Stepwise changes to a nanobody designed against MntR

The target was the transcriptional regulator MntR from a Rhodospirillaceae bacterium.

Target sequence: MTDSDSVKSKLGPPPEGTGAISAHMTPDRQASHFKRARQAREIEIVEDYVELVADLIDEQGEARAVDIAKRLGVTGATVNKMISRLKQMGLVNAEPYRSIFLTKEGRTVAEASRARHHVVVAFLRAVGVDEATAWADAEGMEHRCSPETLEAFSEFVKKQKM

Starting nanobody (the binder), numbered sequentially along the chain: QVQLVESGGGLVQPGGSLRLSCAASGFSSLIFQMGWYRQAPGKQRELVARFGIYGSTDYADSVKGRFTISGDNAKNTVYLQMNSLKPEDTAVYYCNAASLDGESDFDAYPYWGQGTQVTVSS

Co-folded model of the target and the binder:
Amino acid sequence: MTDSDSVKSKLGPPPEGTGAISAHMTPDRQASHFKRARQAREIEIVEDYVELVADLIDEQGEARAVDIAKRLGVTGATVNKMISRLKQMGLVNAEPYRSIFLTKEGRTVAEASRARHHVVVAFLRAVGVDEATAWADAEGMEHRCSPETLEAFSEFVKKQKM
Amino acid sequence: QVQLVESGGGLVQPGGSLRLSCAASGFSSLIFQMGWYRQAPGKQRELVARFGIYGSTDYADSVKGRFTISGDNAKNTVYLQMNSLKPEDTAVYYCNAASLDGESDFDAYPYWGQGTQVTVSS
Repeated sequence: MTDSDSVKSKLGPPPEGTGAISAHMTPDRQASHFKRARQAREIEIVEDYVELVADLIDEQGEARAVDIAKRLGVTGATVNKMISRLKQMGLVNAEPYRSIFLTKEGRTVAEASRARHHVVVAFLRAVGVDEATAWADAEGMEHRCSPETLEAFSEFVKKQKM
Repeated sequence: QVQLVESGGGLVQPGGSLRLSCAASGFSSLIFQMGWYRQAPGKQRELVARFGIYGSTDYADSVKGRFTISGDNAKNTVYLQMNSLKPEDTAVYYCNAASLDGESDFDAYPYWGQGTQVTVSS
């Protein structure tokens, strides 16, 4: 029995009402959900940038826009726009042609993002997801999970260690 | 259909207090900063206070210790508690929001409310 077959054989049909809920959404409710989802993706990108700045500082002692552009596969112009926004948000200090520094709040955001990522990865590993898949899936999940859900994940993992 | 709706302005005696509110609606992209600016007759519009989505605050020197900005991100609403008001605080107070533009790779666009009058007079 493969792990893939075991997972598929244990998955029942979607919970009753899941499809019906989607089908009964009013246009206004559906638009509101899409707006929240868009905003969540925007927060994810902001926090990914801040975490990358922290990673570069930790790995090589400094973070520069060119390094960020290389790591993310985006243009320097795109990075410069986002760094300007991060500065406006109070998350970084940055000047042209100089290293990017995290503010106290920026460091807090980076550390919280790292912690959320690791909680989700640990949970996925505990339920049998391989490491590479767990890291990839956690990247998309961590920003969608409420603090309540993340706490439940963390508690589940602790109980498994017992 | 982007809207910023200010409320809470009015006439108050020196030493009094007012609480301004600003509710944002119709935004499809993230509002990462909201705040208050003011403009007195014959003067340039100036920053009063800013509130970032991660809890950062910034105040003009002239209002520090007297004004407090706070926000409710779930309601896209920002508040300005104004205490120990002085005649010099008389101005039109404008709500401002900075939002990311999801179509332009997160370029920020400032949006402004219509303003609410605050008058501090005997």

All structures and binding effects described here were computed, and none was measured.

Round 1. G102L+P110D altered the binder's CDR3, where Gly102 only grazed target Glu42 and Pro110 had no lasting contact. The pair was predicted to boost binding and became the parent, the best design so far and the basis for further changes. Leu102 packed against target Glu42 and Ile45, while Asp110 made no stable contact. Binder Ile53 also gained packing on target Met89, and binder Asp105 packed against and hydrogen-bonded to target Thr78. Leucine plausibly covered nonpolar helix surface that glycine could not, although neither change was tested alone.

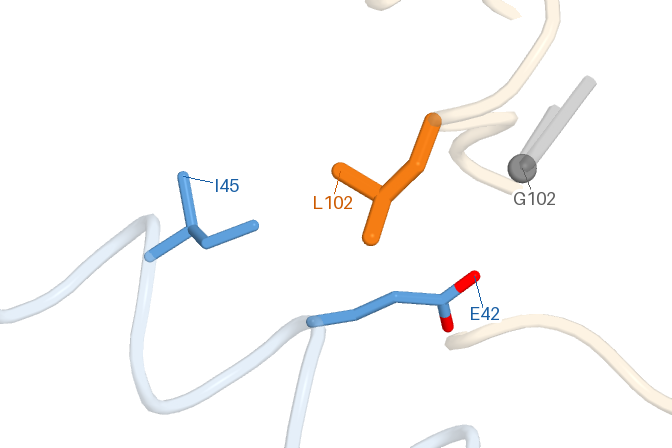
G102L near target Glu42 and Ile45, with the old residue in gray, the new one in orange and target residues in blue. Dashes in these pictures mark polar contacts in a single prediction; the discussion ignores those that don't recur across predictions.

Round 2. L30Y replaced a CDR1 leucine that lay against target Glu42 and Ile43 and made a backbone hydrogen bond to Glu42. Computed binding went down sharply, and the parent was kept. The variant could not be placed on the target with confidence, so its contacts were unknown. A long, rigid aromatic side chain may have been too large for this spot on the helix.

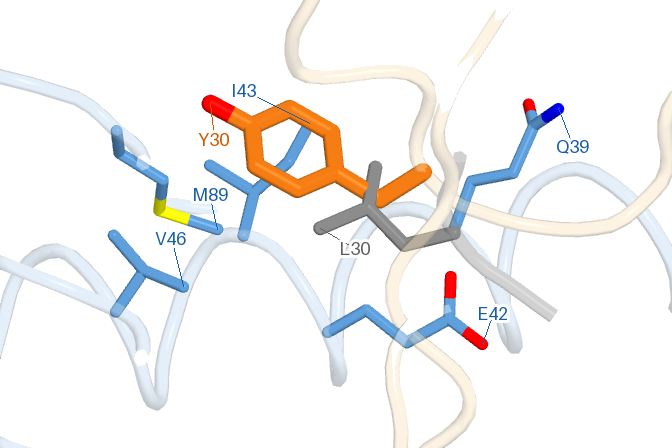
L30Y with target Gln39, Glu42, Ile43, Val46 and Met89.

Round 3. L100I changed a CDR3 leucine that rested on target Arg85. The variant ranked worse and was dropped. Ile100 still reached Arg85, but binder Phe32 lost its packing on that residue, and binder Ile53 and Tyr54 lost theirs on target Met89. Isoleucine branches closer to the backbone than leucine, which may have constrained CDR3 and displaced the neighboring loops.

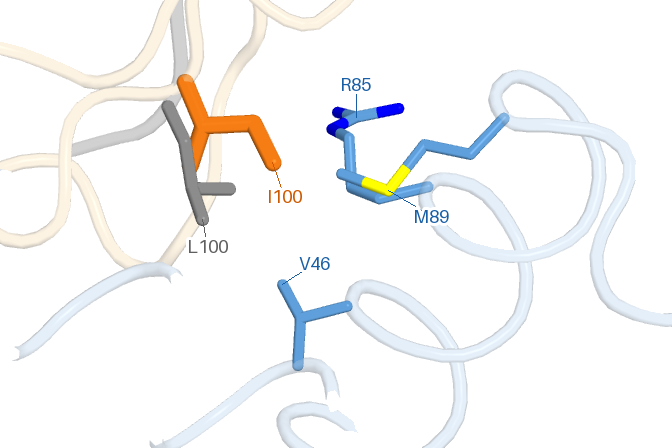
L100I with target Val46, Arg85 and Met89.

Round 4. I53R put a long, positively charged side chain in CDR2, where isoleucine had packed against target Met89. The result was a predicted gain, and the variant became the parent. Arg53 itself only brushed target Ile43 and Met89. Binder Tyr54, however, gained a backbone-to-backbone hydrogen bond with Met89, and binder Ser56 bonded to the backbone of target Gln88. Tyr54 lost its hydrogen bond to target Glu47, and binder Ala108 its packing on target Arg85. The benefit may have come from reseating CDR2, since the arginine's own contacts did not explain it.

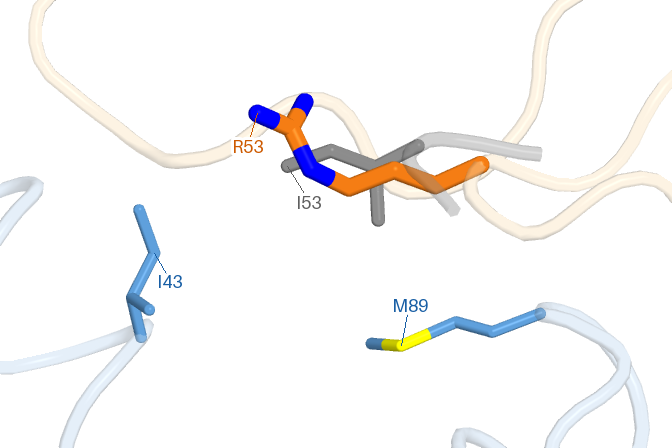
I53R with target Ile43 and Met89.

Round 5. L30K introduced lysine at the CDR1 position where leucine contacted target Glu42 and Ile43. It was predicted to diminish binding greatly and was not retained. No reliable binding geometry emerged. Although the acidic Glu42 was nearby, the site probably needed a compact nonpolar group against Ile43, which neither lysine nor tyrosine supplied.

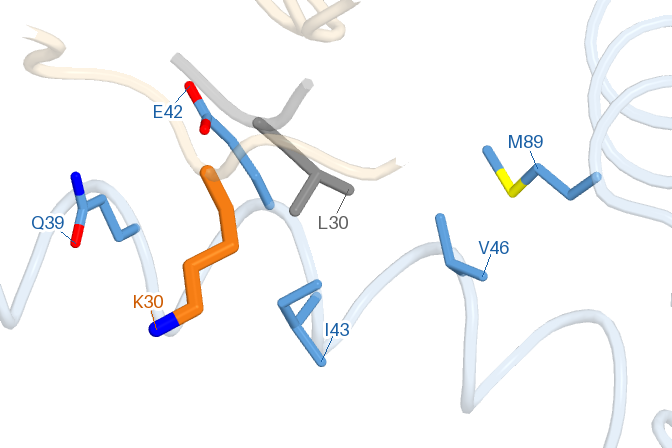
L30K with target Gln39, Glu42, Ile43, Val46 and Met89.

Round 6. F106L removed a CDR3 aromatic ring that spanned target Ile45, Tyr49, Thr78 and Met82. The variant was inferior by the score, leaving the parent in place. Leu106 preserved the backbone hydrogen bond to target Arg85 but packed only against Met82. Leucine was apparently too small to cover this broad, largely nonpolar patch, and a new salt bridge between binder Asp105 and target Lys81 did not make up the difference.

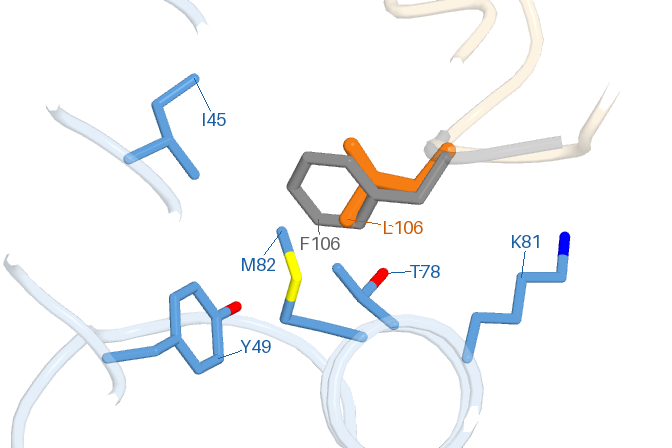
F106L with target Ile45, Tyr49, Thr78, Lys81 and Met82.

Round 7. Y54P replaced the CDR2 tyrosine that packed against target Met89, Leu91 and Val109 and shared a backbone hydrogen bond with Met89. A large predicted loss followed, and the change was discarded. The modelled complex was too uncertain to interpret. Proline lacks both the aromatic ring and a backbone NH, and it restricts loop shape, so it could have disrupted packing and hydrogen bonding together.

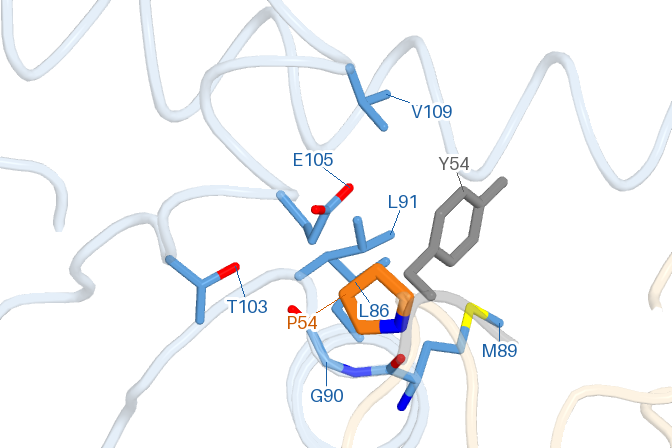
Y54P laid onto the parent's pose, with target residues including Met89, Gly90, Leu91 and Val109.

Round 8. S28Y enlarged a CDR1 serine that contacted target Lys35. Computed binding stayed about level, and the parent was retained. Tyr28 packed on the same lysine and found no further partner, suggesting that this position had room for bulk but little use for it.

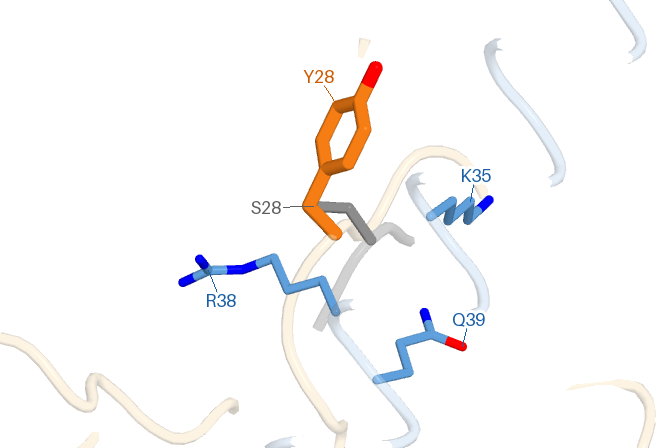
S28Y with target Lys35, Arg38 and Gln39.

Round 9. L30W+F32L+Y54I changed CDR1 and CDR2 together. In the parent, Leu30 contacted target Glu42 and Ile43, Phe32 lay on target Arg85, Gln88 and Met89, and Tyr54 covered target Met89, Leu91 and Val109. The combination ranked far worse and was set aside. It yielded no dependable pose. Tryptophan may have crowded position 30, as suspected for tyrosine, while the other changes removed aromatic packing around Met89, but their effects could not be separated.

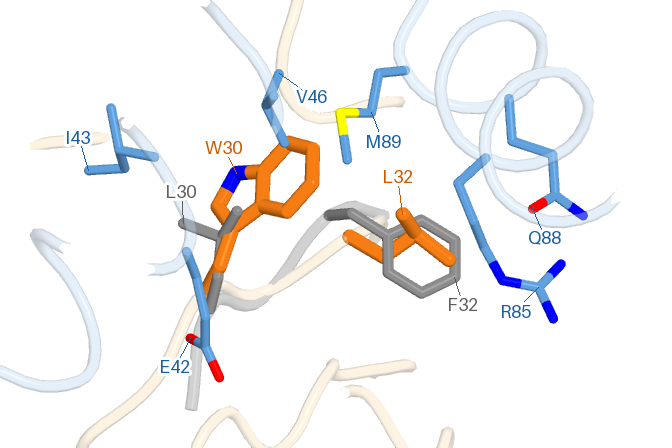
L30W and F32L laid onto the parent's pose, with target Glu42, Ile43, Val46, Arg85, Gln88 and Met89.

Round 10. Y54E+D107N replaced the CDR2 tyrosine lying on target Met89, Leu91 and Val109, along with a CDR3 aspartate that formed a salt bridge with target Lys81. By the score, the variant was far inferior, so the parent stood. Its position on the target remained unresolved. Glutamate would bring a charge to a nonpolar patch, and neutral asparagine cannot form a salt bridge. Either or both could have been responsible.

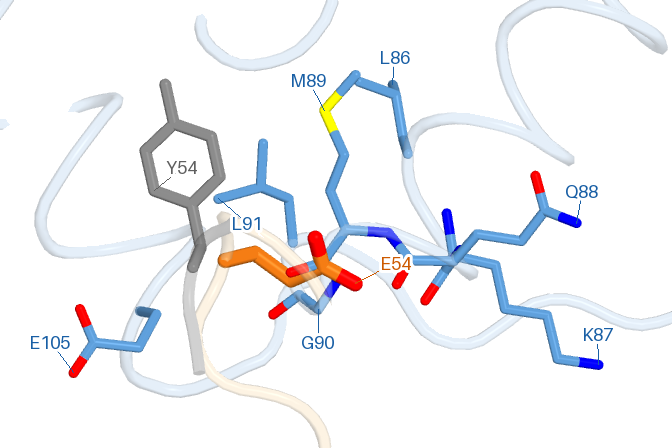
Y54E laid onto the parent's pose, with target residues including Met89, Gly90, Leu91 and Glu105.

Round 11. L100G removed the CDR3 side chain that rested on target Arg85. Computed binding went up, and the variant became the parent. Gly100 made only a glancing contact with target Glu42, but binder Gln33 gained packing on target Gln88, and binder Arg53 on target Met89. Binder Leu102 left target Ile45 and now lay against Glu42, Met82 and Arg85. The hydrogen bonds from binder Ser56 to target Gln88 and from binder Asp105 to target Thr78 were lost, and binder Asp101 approached the like-charged Glu42. Given the result with isoleucine, room and flexibility at position 100 seemed to matter more than direct contact.

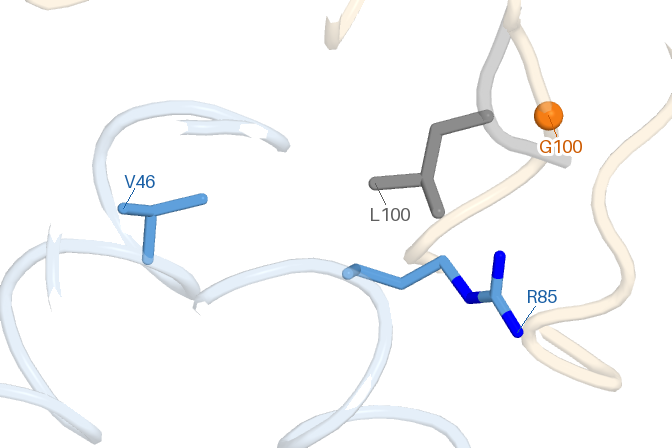
L100G with target Val46 and Arg85.

Round 12. Y54I+G100V+L102G altered CDR2 and CDR3. Tyr54 had packed on target Met89, Leu91, Glu105 and Val109, Gly100 had skimmed target Glu42, and Leu102 had contacted target Glu42, Met82 and Arg85. The changes were predicted to diminish binding severely and were not carried forward. No trustworthy complex was obtained. The variant gave up much of its packing surface at positions 54 and 102, and valine branches near the backbone as Ile100 did. Any of these might have contributed.

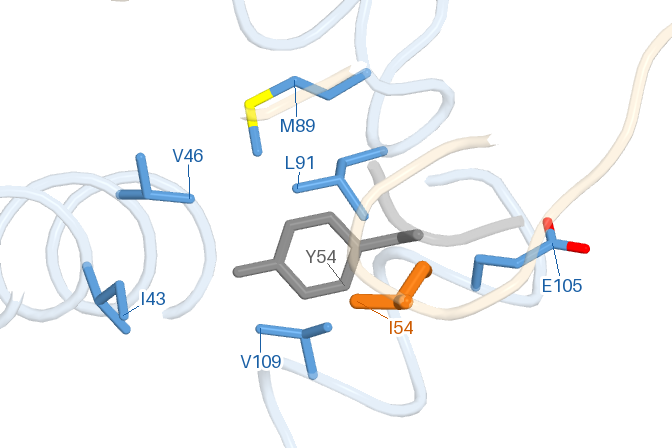
Y54I with target residues including Val46, Met89, Leu91, Glu105 and Val109.

Round 13. A98M lengthened a residue at the base of CDR3 that had only just reached target Gln88. The variant ranked about the same, so the parent was kept. Met98 packed against Gln88, but added contact with this polar side chain appeared to be worth little on its own.

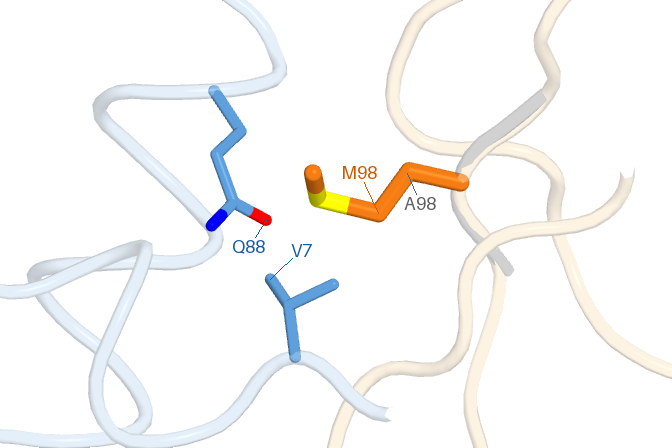
A98M with target Val7 and Gln88, with the parent laid onto the variant's pose.

Round 14. S29N+L30I+A98M combined changes in CDR1 and CDR3. Ser29 had hydrogen-bonded to target Glu42, Leu30 had contacted target Glu42 and Ile43, and Ala98 had grazed target Gln88. The variant was superior by the score and became the parent. Asn29 kept the hydrogen bond and added packing on Glu42, Ile30 kept the leucine's contacts and extended to target Gln39 and Met89, and Met98 again lay against Gln88. Binder Arg53 gained packing on Ile43, while binder Ser28 lost target Lys35. Because A98M alone had been neutral, the CDR1 changes were the likelier source of the predicted gain, though neither was isolated. Isoleucine fitted the apparent preference for a compact aliphatic residue at position 30.

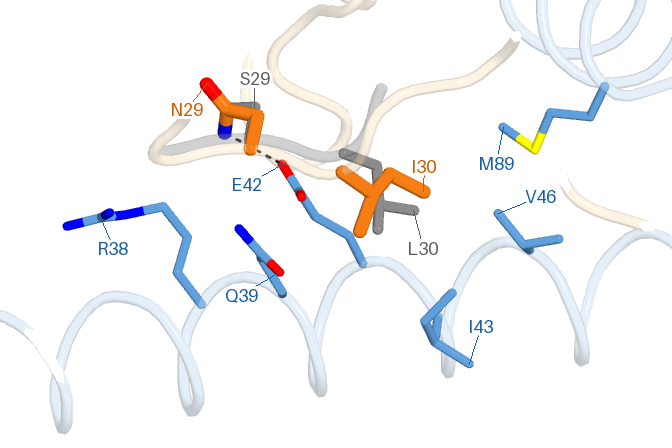
L30I and S29N with target Arg38, Gln39, Glu42, Ile43, Val46 and Met89.

Round 15. S56N changed a CDR2 serine that lightly touched target Met89 and Gly90. Predicted binding was essentially unchanged, and the change was not adopted. Asn56 packed against Gly90 and hydrogen-bonded to its backbone. These gains may have been offset, as binder Arg53 lost its packing on target Ile43 and binder Asp105 lost a backbone hydrogen bond to target Lys81.

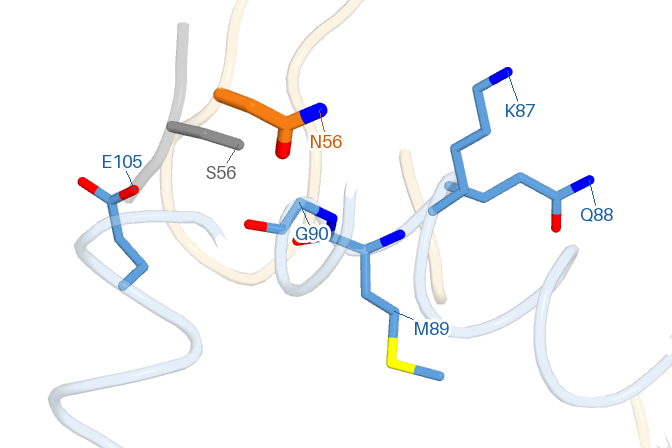
S56N with target Lys87, Gln88, Met89, Gly90 and Glu105.

The best design came from round 14 and carried S29N+L30I+I53R+A98M+L100G+G102L+P110D. It ranked far better than the starting nanobody, and its interface was predicted with confidence.

Final sequence: QVQLVESGGGLVQPGGSLRLSCAASGFSNIIFQMGWYRQAPGKQRELVARFGRYGSTDYADSVKGRFTISGDNAKNTVYLQMNSLKPEDTAVYYCNAMSGDLESDFDAYDYWGQGTQVTVSS

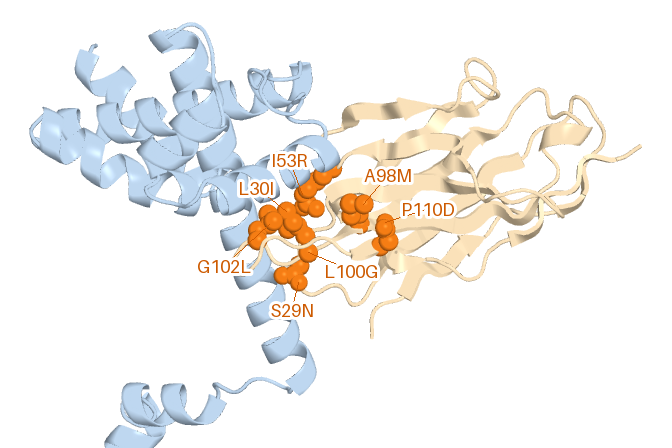
The final complex, with the target in pale blue, the binder in pale orange and side chains that differ from the start as orange spheres.

Overall, the predictions favored nonpolar packing on the target's helices and the loop following Met89. They preferred a compact aliphatic residue, leucine or isoleucine, at binder position 30 against target Glu42 and Ile43. Aromatic rings suited binder position 54, over target Val46, Met89, Leu91 and Val109, and position 106, over target Thr78, Lys81 and Met82. Binder Phe32 and Leu102 also packed around target Arg85, though neither was varied alone. Glycine at 100 and arginine at 53 were favored, probably in part through their effects on neighboring residues.

Polar contacts completed the modelled interface. Binder Asn29 hydrogen-bonded to target Glu42 and binder Gln33 to the backbone of target Gln88, while binder Glu103 and Asp107 formed salt bridges with target Arg41 and Lys81, respectively. Larger side chains at binder positions 28, 56 and 98 offered no clear benefit alone. The predictions argued against aromatic or positively charged residues at 30, branching near the backbone at 100, and shrinking Phe106. Every variant lacking Tyr54 also fared much worse, although only proline was tested there in isolation.